Mutations in a minibinder against acetolactate synthase small subunit

The target is the small subunit of bacterial acetolactate synthase.

Target sequence: MSPTLHENLRPNKAIIRDAKRPVLRLLVRNHPGVMSHVCGLFARRAFNMEAILCLPVEDGEKSVILLLVDEDERLEQVIRQLEKLEDVLDITQEEDGHEAFEAMAEYLAAR

Starting binder sequence: EIYEIEGAEVYEENENGYRILFVDFDDGRKMAASIDNPNVFMGLSKNGKLSAEQILLVLELVKKAQ

Co-folded model of the target and the binder:
């Protein structure tokens, strides 16, 4: 029995590792409504996202939101709009963020 | 504990002392959130697309579980 053959139950890592799907890293204040505001912005524009991960940092006063998004010509506009949200402190494109989504995908698939 | 809502199964597990709400949508999307801190959140779709409305639904479920 080959473990690689039975890994078909895992999420497709090729989709997650697609370099044409940028990862946005948002540093935000850890306020209860920040996730709703960020997600609402994407929903109102019908901007697809592939995955989301939010975790607290810096003693829990701030959180990092990683967004795996579609390659889309509107991305720069969306970033500028995200920057206007009160609780969004910084936004960068994260070159190495795909590894976090791979770990997340394995965690969720095991459930 | 497993229960159903429209279009999803919802269950809570204790992970290393944290209460985690898992939501498995009928369309293959999966999400998890910490009930103790709603900004601990993850969501992934097998088809590569997430519904922002489903994310907002999970955030409301977390509020109710608190």
């Amino acid at each position: 029995m080959s473990p690689t053959l039975h890994e078909n139950l895992r999420p497709n890592k090729a989709i997650i590792r697609d370099a044409k799907r940028p990862v946005l890293r948002l540093l935000v204040r850890n306020h209860p409504g920040v996730m709703s505001h960020v997600c609402g912005l994407f929903a109102r524009r019908a901007f697809n996202m592939e995955a989301i991960l939010c975790l607290p940092v810096e003693d829990g006063e701030k959180s990092v939101i990683l967004l795996l998004v579609d390659e889309d010509e509107r991305l720069e506009q969306v970033i500028r709009q995200l920057e206007k949200l009160e609780d969004v402190l910084d936004i960068t494109q994260e070159e190495d963020g795909h590894e976090a989504f791979e770990a997340m995908a394995e965690y969720l698939a095991a459930r | 504990e497993i229960y159903e809502i429209e279009g999803a199964e919802v269950y809570e597990e204790n992970e290393n002392g944290y209460r985690i709400l898992f939501v498995d949508f009928d369309d293959g999307r999966k999400m998890a959130a910490s009930i103790d801190n709603p900004n601990v959140f993850m969501g992934l779709s097998k088809n590569g697309k997430l519904s922002a409305e489903q994310i907002l639904l999970v955030l409301e479920l977390v509020k109710k579980a608190q």

All structures and binding effects described here, however reasonable they look, are computed and have not been measured.

1. E9T replaces a glutamate in the binder's first strand that has no lasting contact with the target. Predicted affinity is essentially unchanged. Threonine makes no steady contact either, and a salt bridge elsewhere, from binder Lys49 to target Glu50, disappears at no evident cost. The starting design remains the baseline.

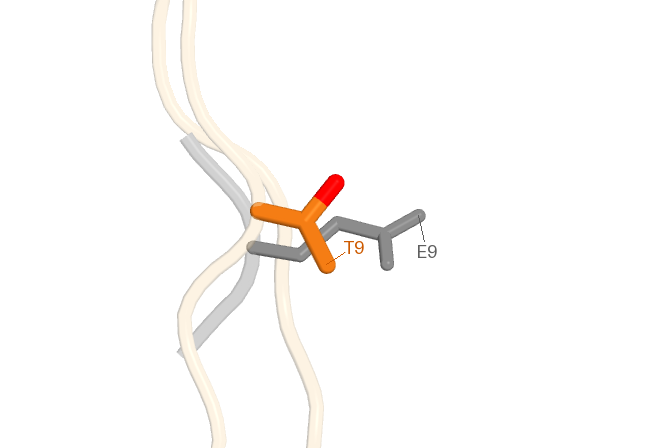
The E9T site, with the old side chain in gray and the new one in orange; target residues, blue in these close-ups, are too distant to appear here. The close-ups each come from a single predicted structure, whose polar contacts are dashed; only those that persist from model to model count as bonds in the text.

2. V40A shortens a valine in the binder's fourth strand that rests against target Pro56. The mutation is predicted to be tolerated, with no gain, and is not kept. Alanine only grazes target Cys54 and Pro56, and binder Lys49 again loses its bridge to target Glu50. The valine's packing therefore seems to contribute little.

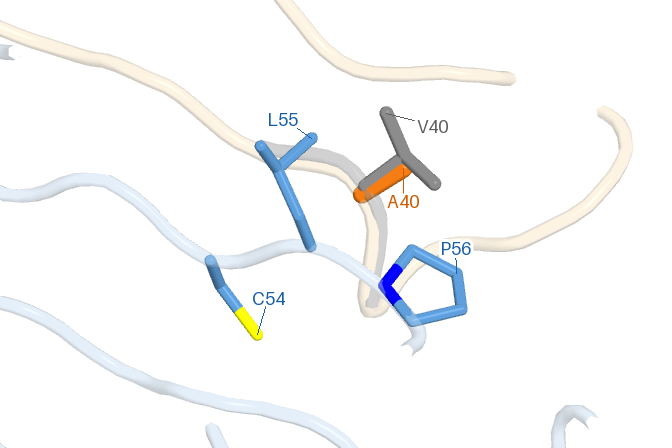
V40A beside target Cys54, Leu55 and Pro56.

3. G43V adds a branched side chain to the fourth strand, where the binder's glycine forms a backbone-to-backbone hydrogen bond with target Ile52. Computed binding goes down, and the baseline stands. The variant cannot be placed reliably on the target, so its contacts are unknown. A side chain here may hinder the close approach of the two backbones.

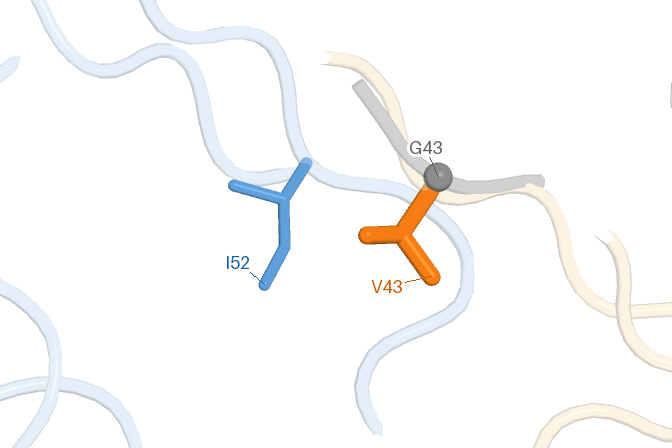
G43V with target Ile52.

4. N39L changes a binder loop asparagine that hydrogen-bonds to target Asn30 and to the backbone of target His31. Predicted affinity decreases sharply, and asparagine stays. No dependable bound arrangement emerges. Leucine is similar in size but lacks the amide, so the loss of those hydrogen bonds is the likely cause.

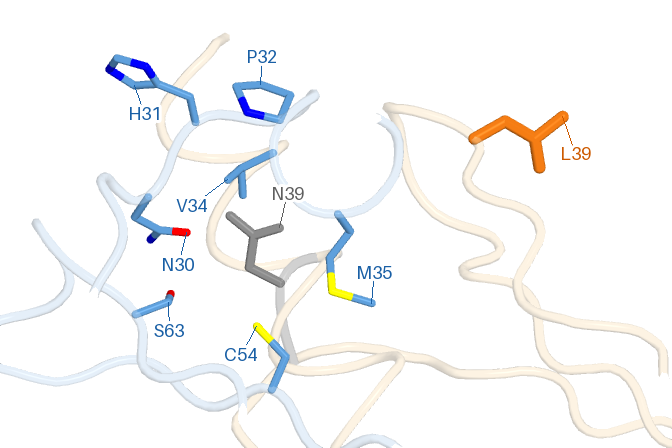
N39L, superimposed on the baseline's pose, among target Asn30, His31, Pro32, Val34, Met35, Cys54 and Ser63.

5. L44V trims a fourth-strand leucine that lies against Met104 and Ala105 in a target helix. Computed binding holds about level, so the baseline is retained. Valine touches target Leu108 instead, as does binder Phe22. One set of nonpolar contacts appears to compensate for the other.

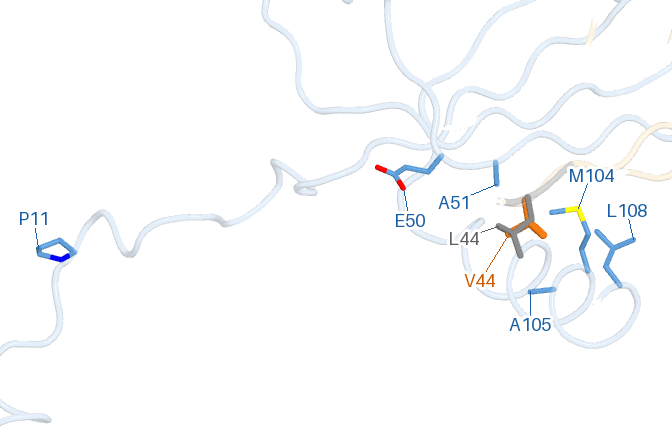
L44V with target Pro11, Glu50, Ala51, Met104, Ala105 and Leu108.

6. K30R exchanges one positive side chain for another in the third strand, where the binder's lysine leans on target Leu108. The mutation is expected to leave affinity much as it was and is not adopted. Arginine hydrogen-bonds to the backbone of target Leu108 and Arg111 and lies against the latter. Binder Asn39 meanwhile trades its bond to target His31 for a backbone bond with target Leu55. New hydrogen bonds need not bring a net benefit, perhaps because they replace bonds to water.

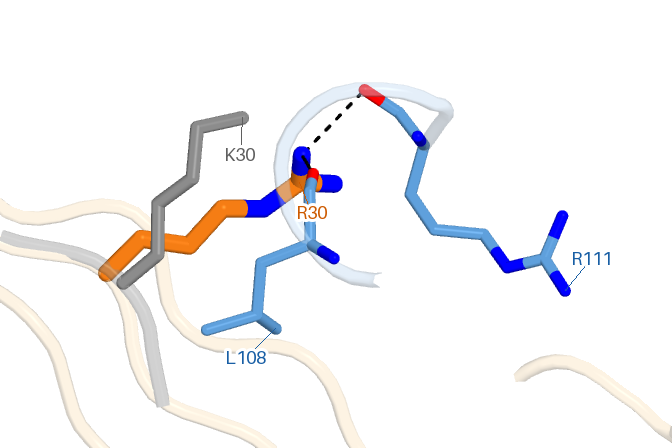
K30R near target Leu108 and Arg111.

7. R29Q removes a positive charge from a third-strand position with no persistent target contact. Predicted affinity increases, and this variant becomes the baseline. Glutamine also has no steady partner on the target. Elsewhere, binder Ser45 gains a hydrogen bond to the backbone of target Glu50, binder Lys49 loses its salt bridges to target Glu50 and Asp70, and binder Leu59 leaves target Met35. The benefit is presumably indirect, and these mixed changes do not clearly explain it.

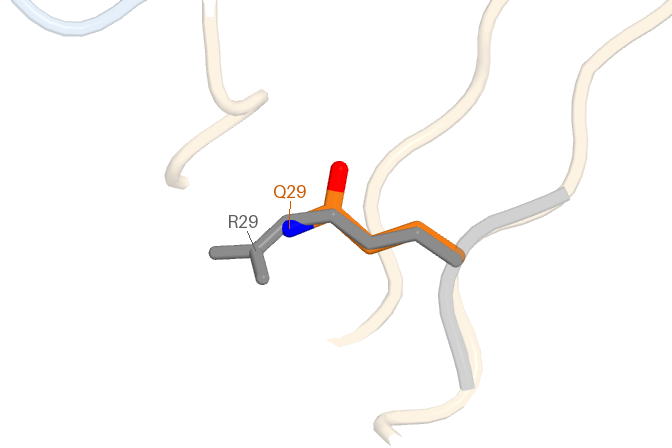
R29Q, with no target residue near enough to be shown.

8. E13W puts a large aromatic ring in the first strand, replacing a glutamate that forms a salt bridge with target Arg111. This is predicted to be severely damaging and is discarded. The model gives no trustworthy placement for the variant. Tryptophan cannot supply the negative charge that complements the arginine, and its bulk may add to the penalty.

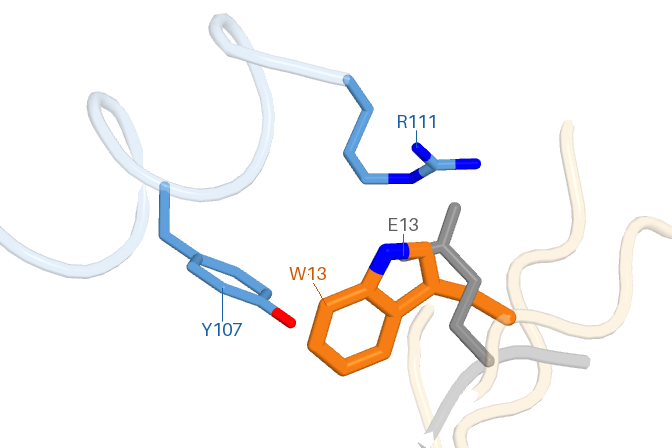
E13W with target Tyr107 and Arg111.

9. N39W alters the binder loop asparagine, which in this baseline both touches and hydrogen-bonds to target Asn30. Computed binding goes down steeply, leaving the baseline as it is. The bound geometry is uncertain. Since leucine and tryptophan differ greatly in size yet fare alike, the missing amide is the simplest shared explanation.

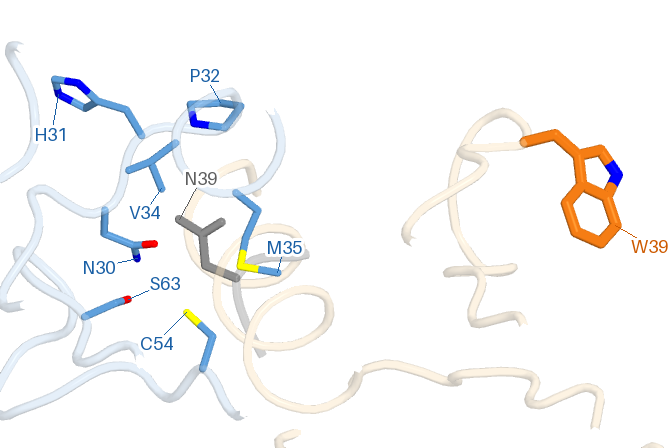
N39W, overlaid on the baseline's pose, with target Asn30, His31, Pro32, Val34, Met35, Cys54 and Ser63.

10. G43S introduces a small polar side chain at the binder glycine whose backbone pairs with target Ile52. It is expected to reduce affinity greatly, and glycine is kept. The new contacts cannot be assigned with confidence. With both serine and valine disfavored, the position probably needs the absence of a side chain or glycine's backbone freedom.

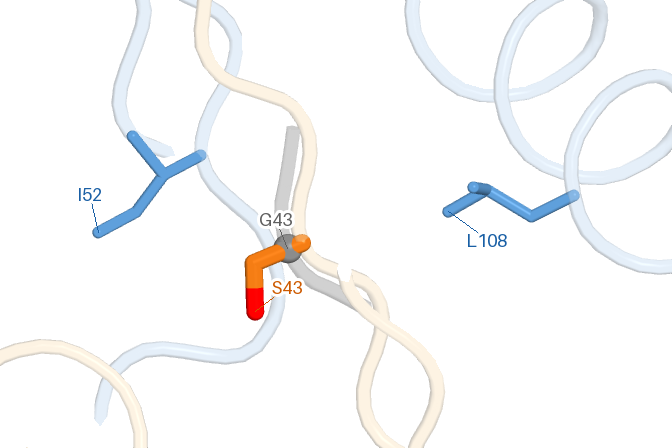
G43S with target Ile52 and Leu108.

11. L50F enlarges a binder loop leucine that nestles against target Met49, Glu50, Ala51 and Ile52 and shares a backbone hydrogen bond with that methionine. Predicted affinity decreases, and the mutation is dropped. Phenylalanine still touches target Met49, Ala51 and Ile52, but the backbone bond and the Glu50 contact are gone, while binder Leu44 picks up target Pro11. The rigid ring may push the loop out of its hydrogen-bonding position.

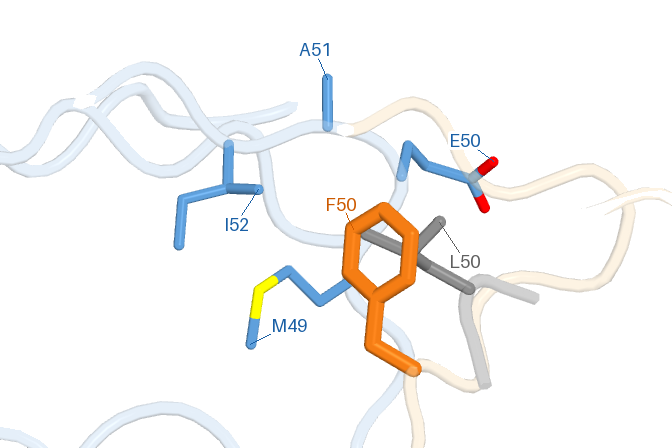
L50F against target Met49, Glu50, Ala51 and Ile52.

12. E15M substitutes a flexible nonpolar chain for a first-strand glutamate that contacts and hydrogen-bonds to target Tyr107 and forms a salt bridge with target Arg111. The exchange is predicted to be highly damaging, and the baseline holds. No reliable complex is obtained. Methionine has comparable reach but cannot reproduce the carboxylate's polar interactions, which probably accounts for the loss.

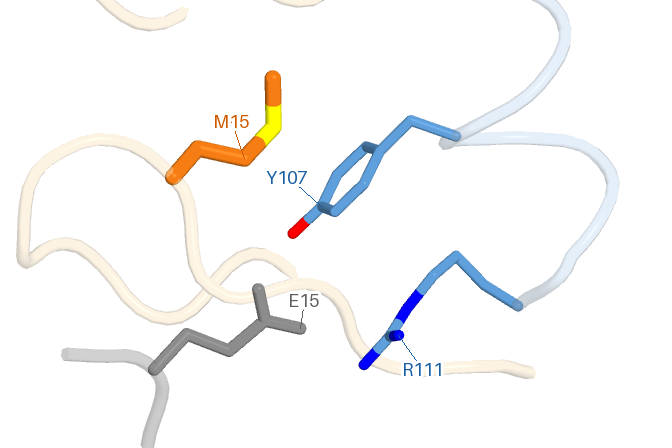
E15M, placed on the baseline's pose, beside target Tyr107 and Arg111.

13. E15I places a branched nonpolar residue at the same binder glutamate, the partner of target Tyr107 and Arg111. Predicted affinity again decreases sharply, so glutamate remains. This variant also lacks a well-defined binding mode. The similar result from two differently shaped side chains suggests that the carboxylate is what matters.

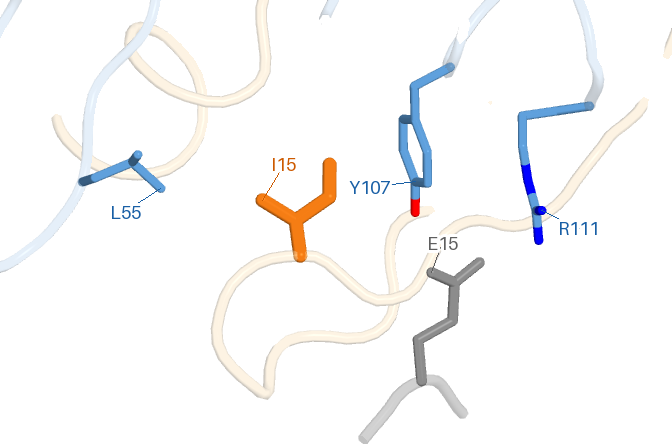
E15I, superimposed on the baseline's pose, with target Leu55, Tyr107 and Arg111.

14. L57K puts a charged residue in the binder's helix, at a leucine with no steady target contact. Computed binding goes up substantially, and the baseline becomes R29Q+L57K. Lysine does not engage the target either, but two helix contacts seen in the starting design return: binder Leu56 with target Cys39, and binder Leu59 with target Met35. Lysine suits an exposed helical surface and may help the helix settle with its nonpolar face toward the target.

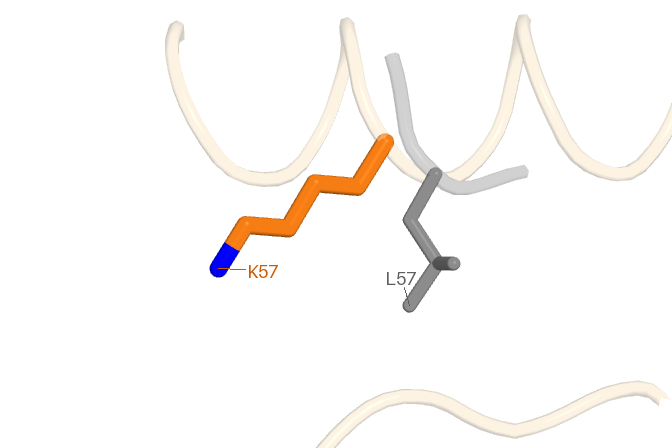
L57K, with no target residue within drawing range.

15. L44I moves the branch point of the binder leucine that sits on target Met104 and Ala105. The mutation is expected to reduce affinity markedly and is not carried forward. Isoleucine keeps both contacts and adds target Leu108, while binder Glu15 stops packing against target Tyr107. Branching near the backbone cannot be the whole reason, because valine was tolerated in step 5, albeit on an earlier baseline. That branching combined with greater bulk may be harder to accommodate.

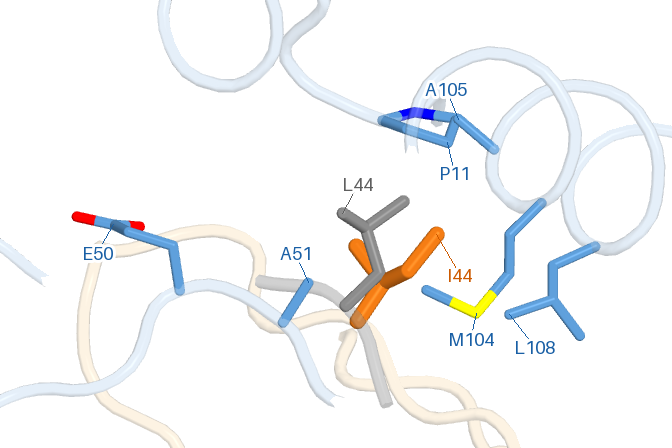
L44I among target Pro11, Glu50, Ala51, Met104, Ala105 and Leu108.

16. V62A shortens a valine in the binder's helix that makes no lasting contact with the target. It is predicted to be advantageous, giving the baseline R29Q+L57K+V62A. Alanine gains no target partner and nothing changes elsewhere, so the contacts offer no explanation. Alanine's stronger preference for helices may stabilize the binder itself.

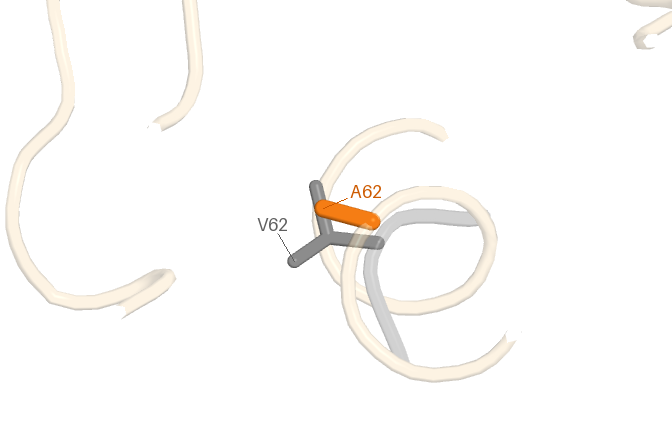
V62A, with no target residue close enough to appear.

17. V40M lengthens the fourth-strand side chain that rests on target Pro56. Computed binding goes down, and valine is retained. Methionine reaches both Leu55 and Pro56 of the target, but binder Ser45 loses its hydrogen bond to the backbone of target Glu50. Given that alanine was tolerated, the extra bulk may disturb the alignment of the strand.

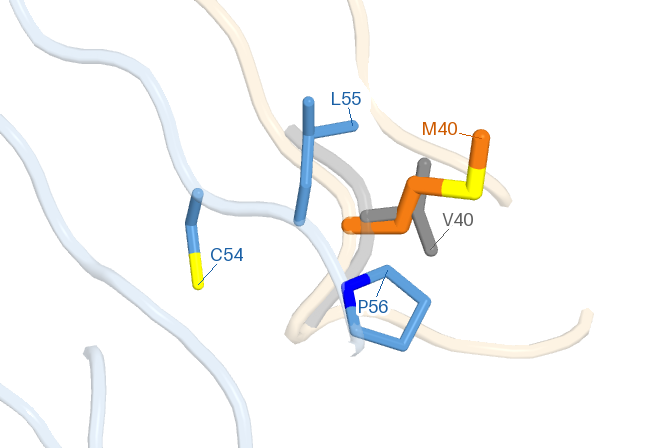
V40M beside target Cys54, Leu55 and Pro56.

18. L44I is applied to the baseline that now includes V62A, where the binder leucine still contacts target Met104 and Ala105. Predicted affinity decreases greatly, and leucine stays. Here isoleucine touches target Ala51, Ala105 and Leu108 but not Met104, and the bond from binder Ser45 to the backbone of target Glu50 is lost. The contacts differ from those in step 15, yet both variants lose an interaction elsewhere, which suggests a poor fit that spreads beyond this position.

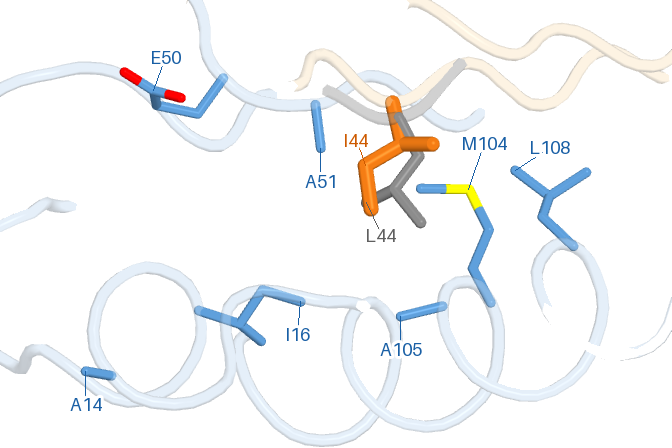
L44I with target Ala14, Ile16, Glu50, Ala51, Met104, Ala105 and Leu108.

The best design overall is R29Q+L57K+V62A. Its predicted affinity is far higher than that of the starting design, and its interface is modelled with confidence.

Final binder sequence: EIYEIEGAEVYEENENGYRILFVDFDDGQKMAASIDNPNVFMGLSKNGKLSAEQILKVLELAKKAQ

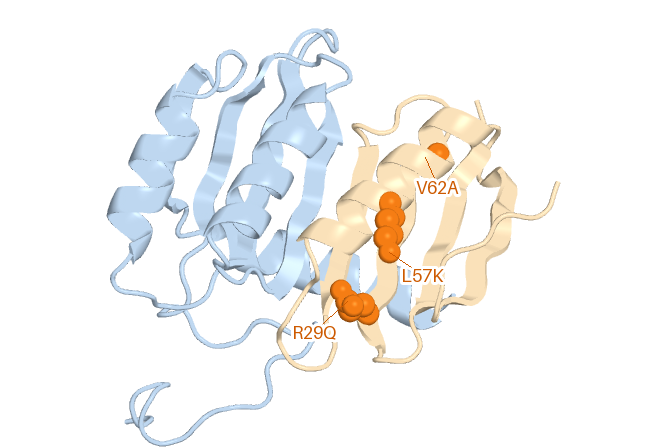
The final complex, with the target in pale blue, the binder in pale orange and the side chains changed by R29Q+L57K+V62A as orange spheres.

For this target, the predictions favor a binder that pairs its backbone with the target's, through binder Phe41, Gly43, Ser45 and Leu50 opposite target Cys54, Ile52, Glu50 and Met49, respectively. Along this stretch of the binder they prefer glycine at 43, a compact valine or alanine at 40, leucine over phenylalanine at 50, and leucine at 44, where valine is tolerated in the starting design but isoleucine is strongly disfavored in later ones. Nonpolar packing flanks the pairing. Binder Phe22 and Met42 meet target Tyr107 and Leu108, while binder Ala52, Ile55, Leu56 and Leu59 cover the target helix from Met35 to Ala43, although no mutation tests these positions.

The predictions also favor keeping the binder's polar anchors: Asn39 for target Asn30 and His31, Glu13 for target Arg111, and Glu15 for target Tyr107 and Arg111. They argue against hydrophobic replacements at these sites and against added bulk at binder positions 40, 43 and 50. All the gains in computed binding come from binder positions with no steady target contact, through a neutral glutamine at 29, a charged lysine at 57 and a helix-favoring alanine at 62.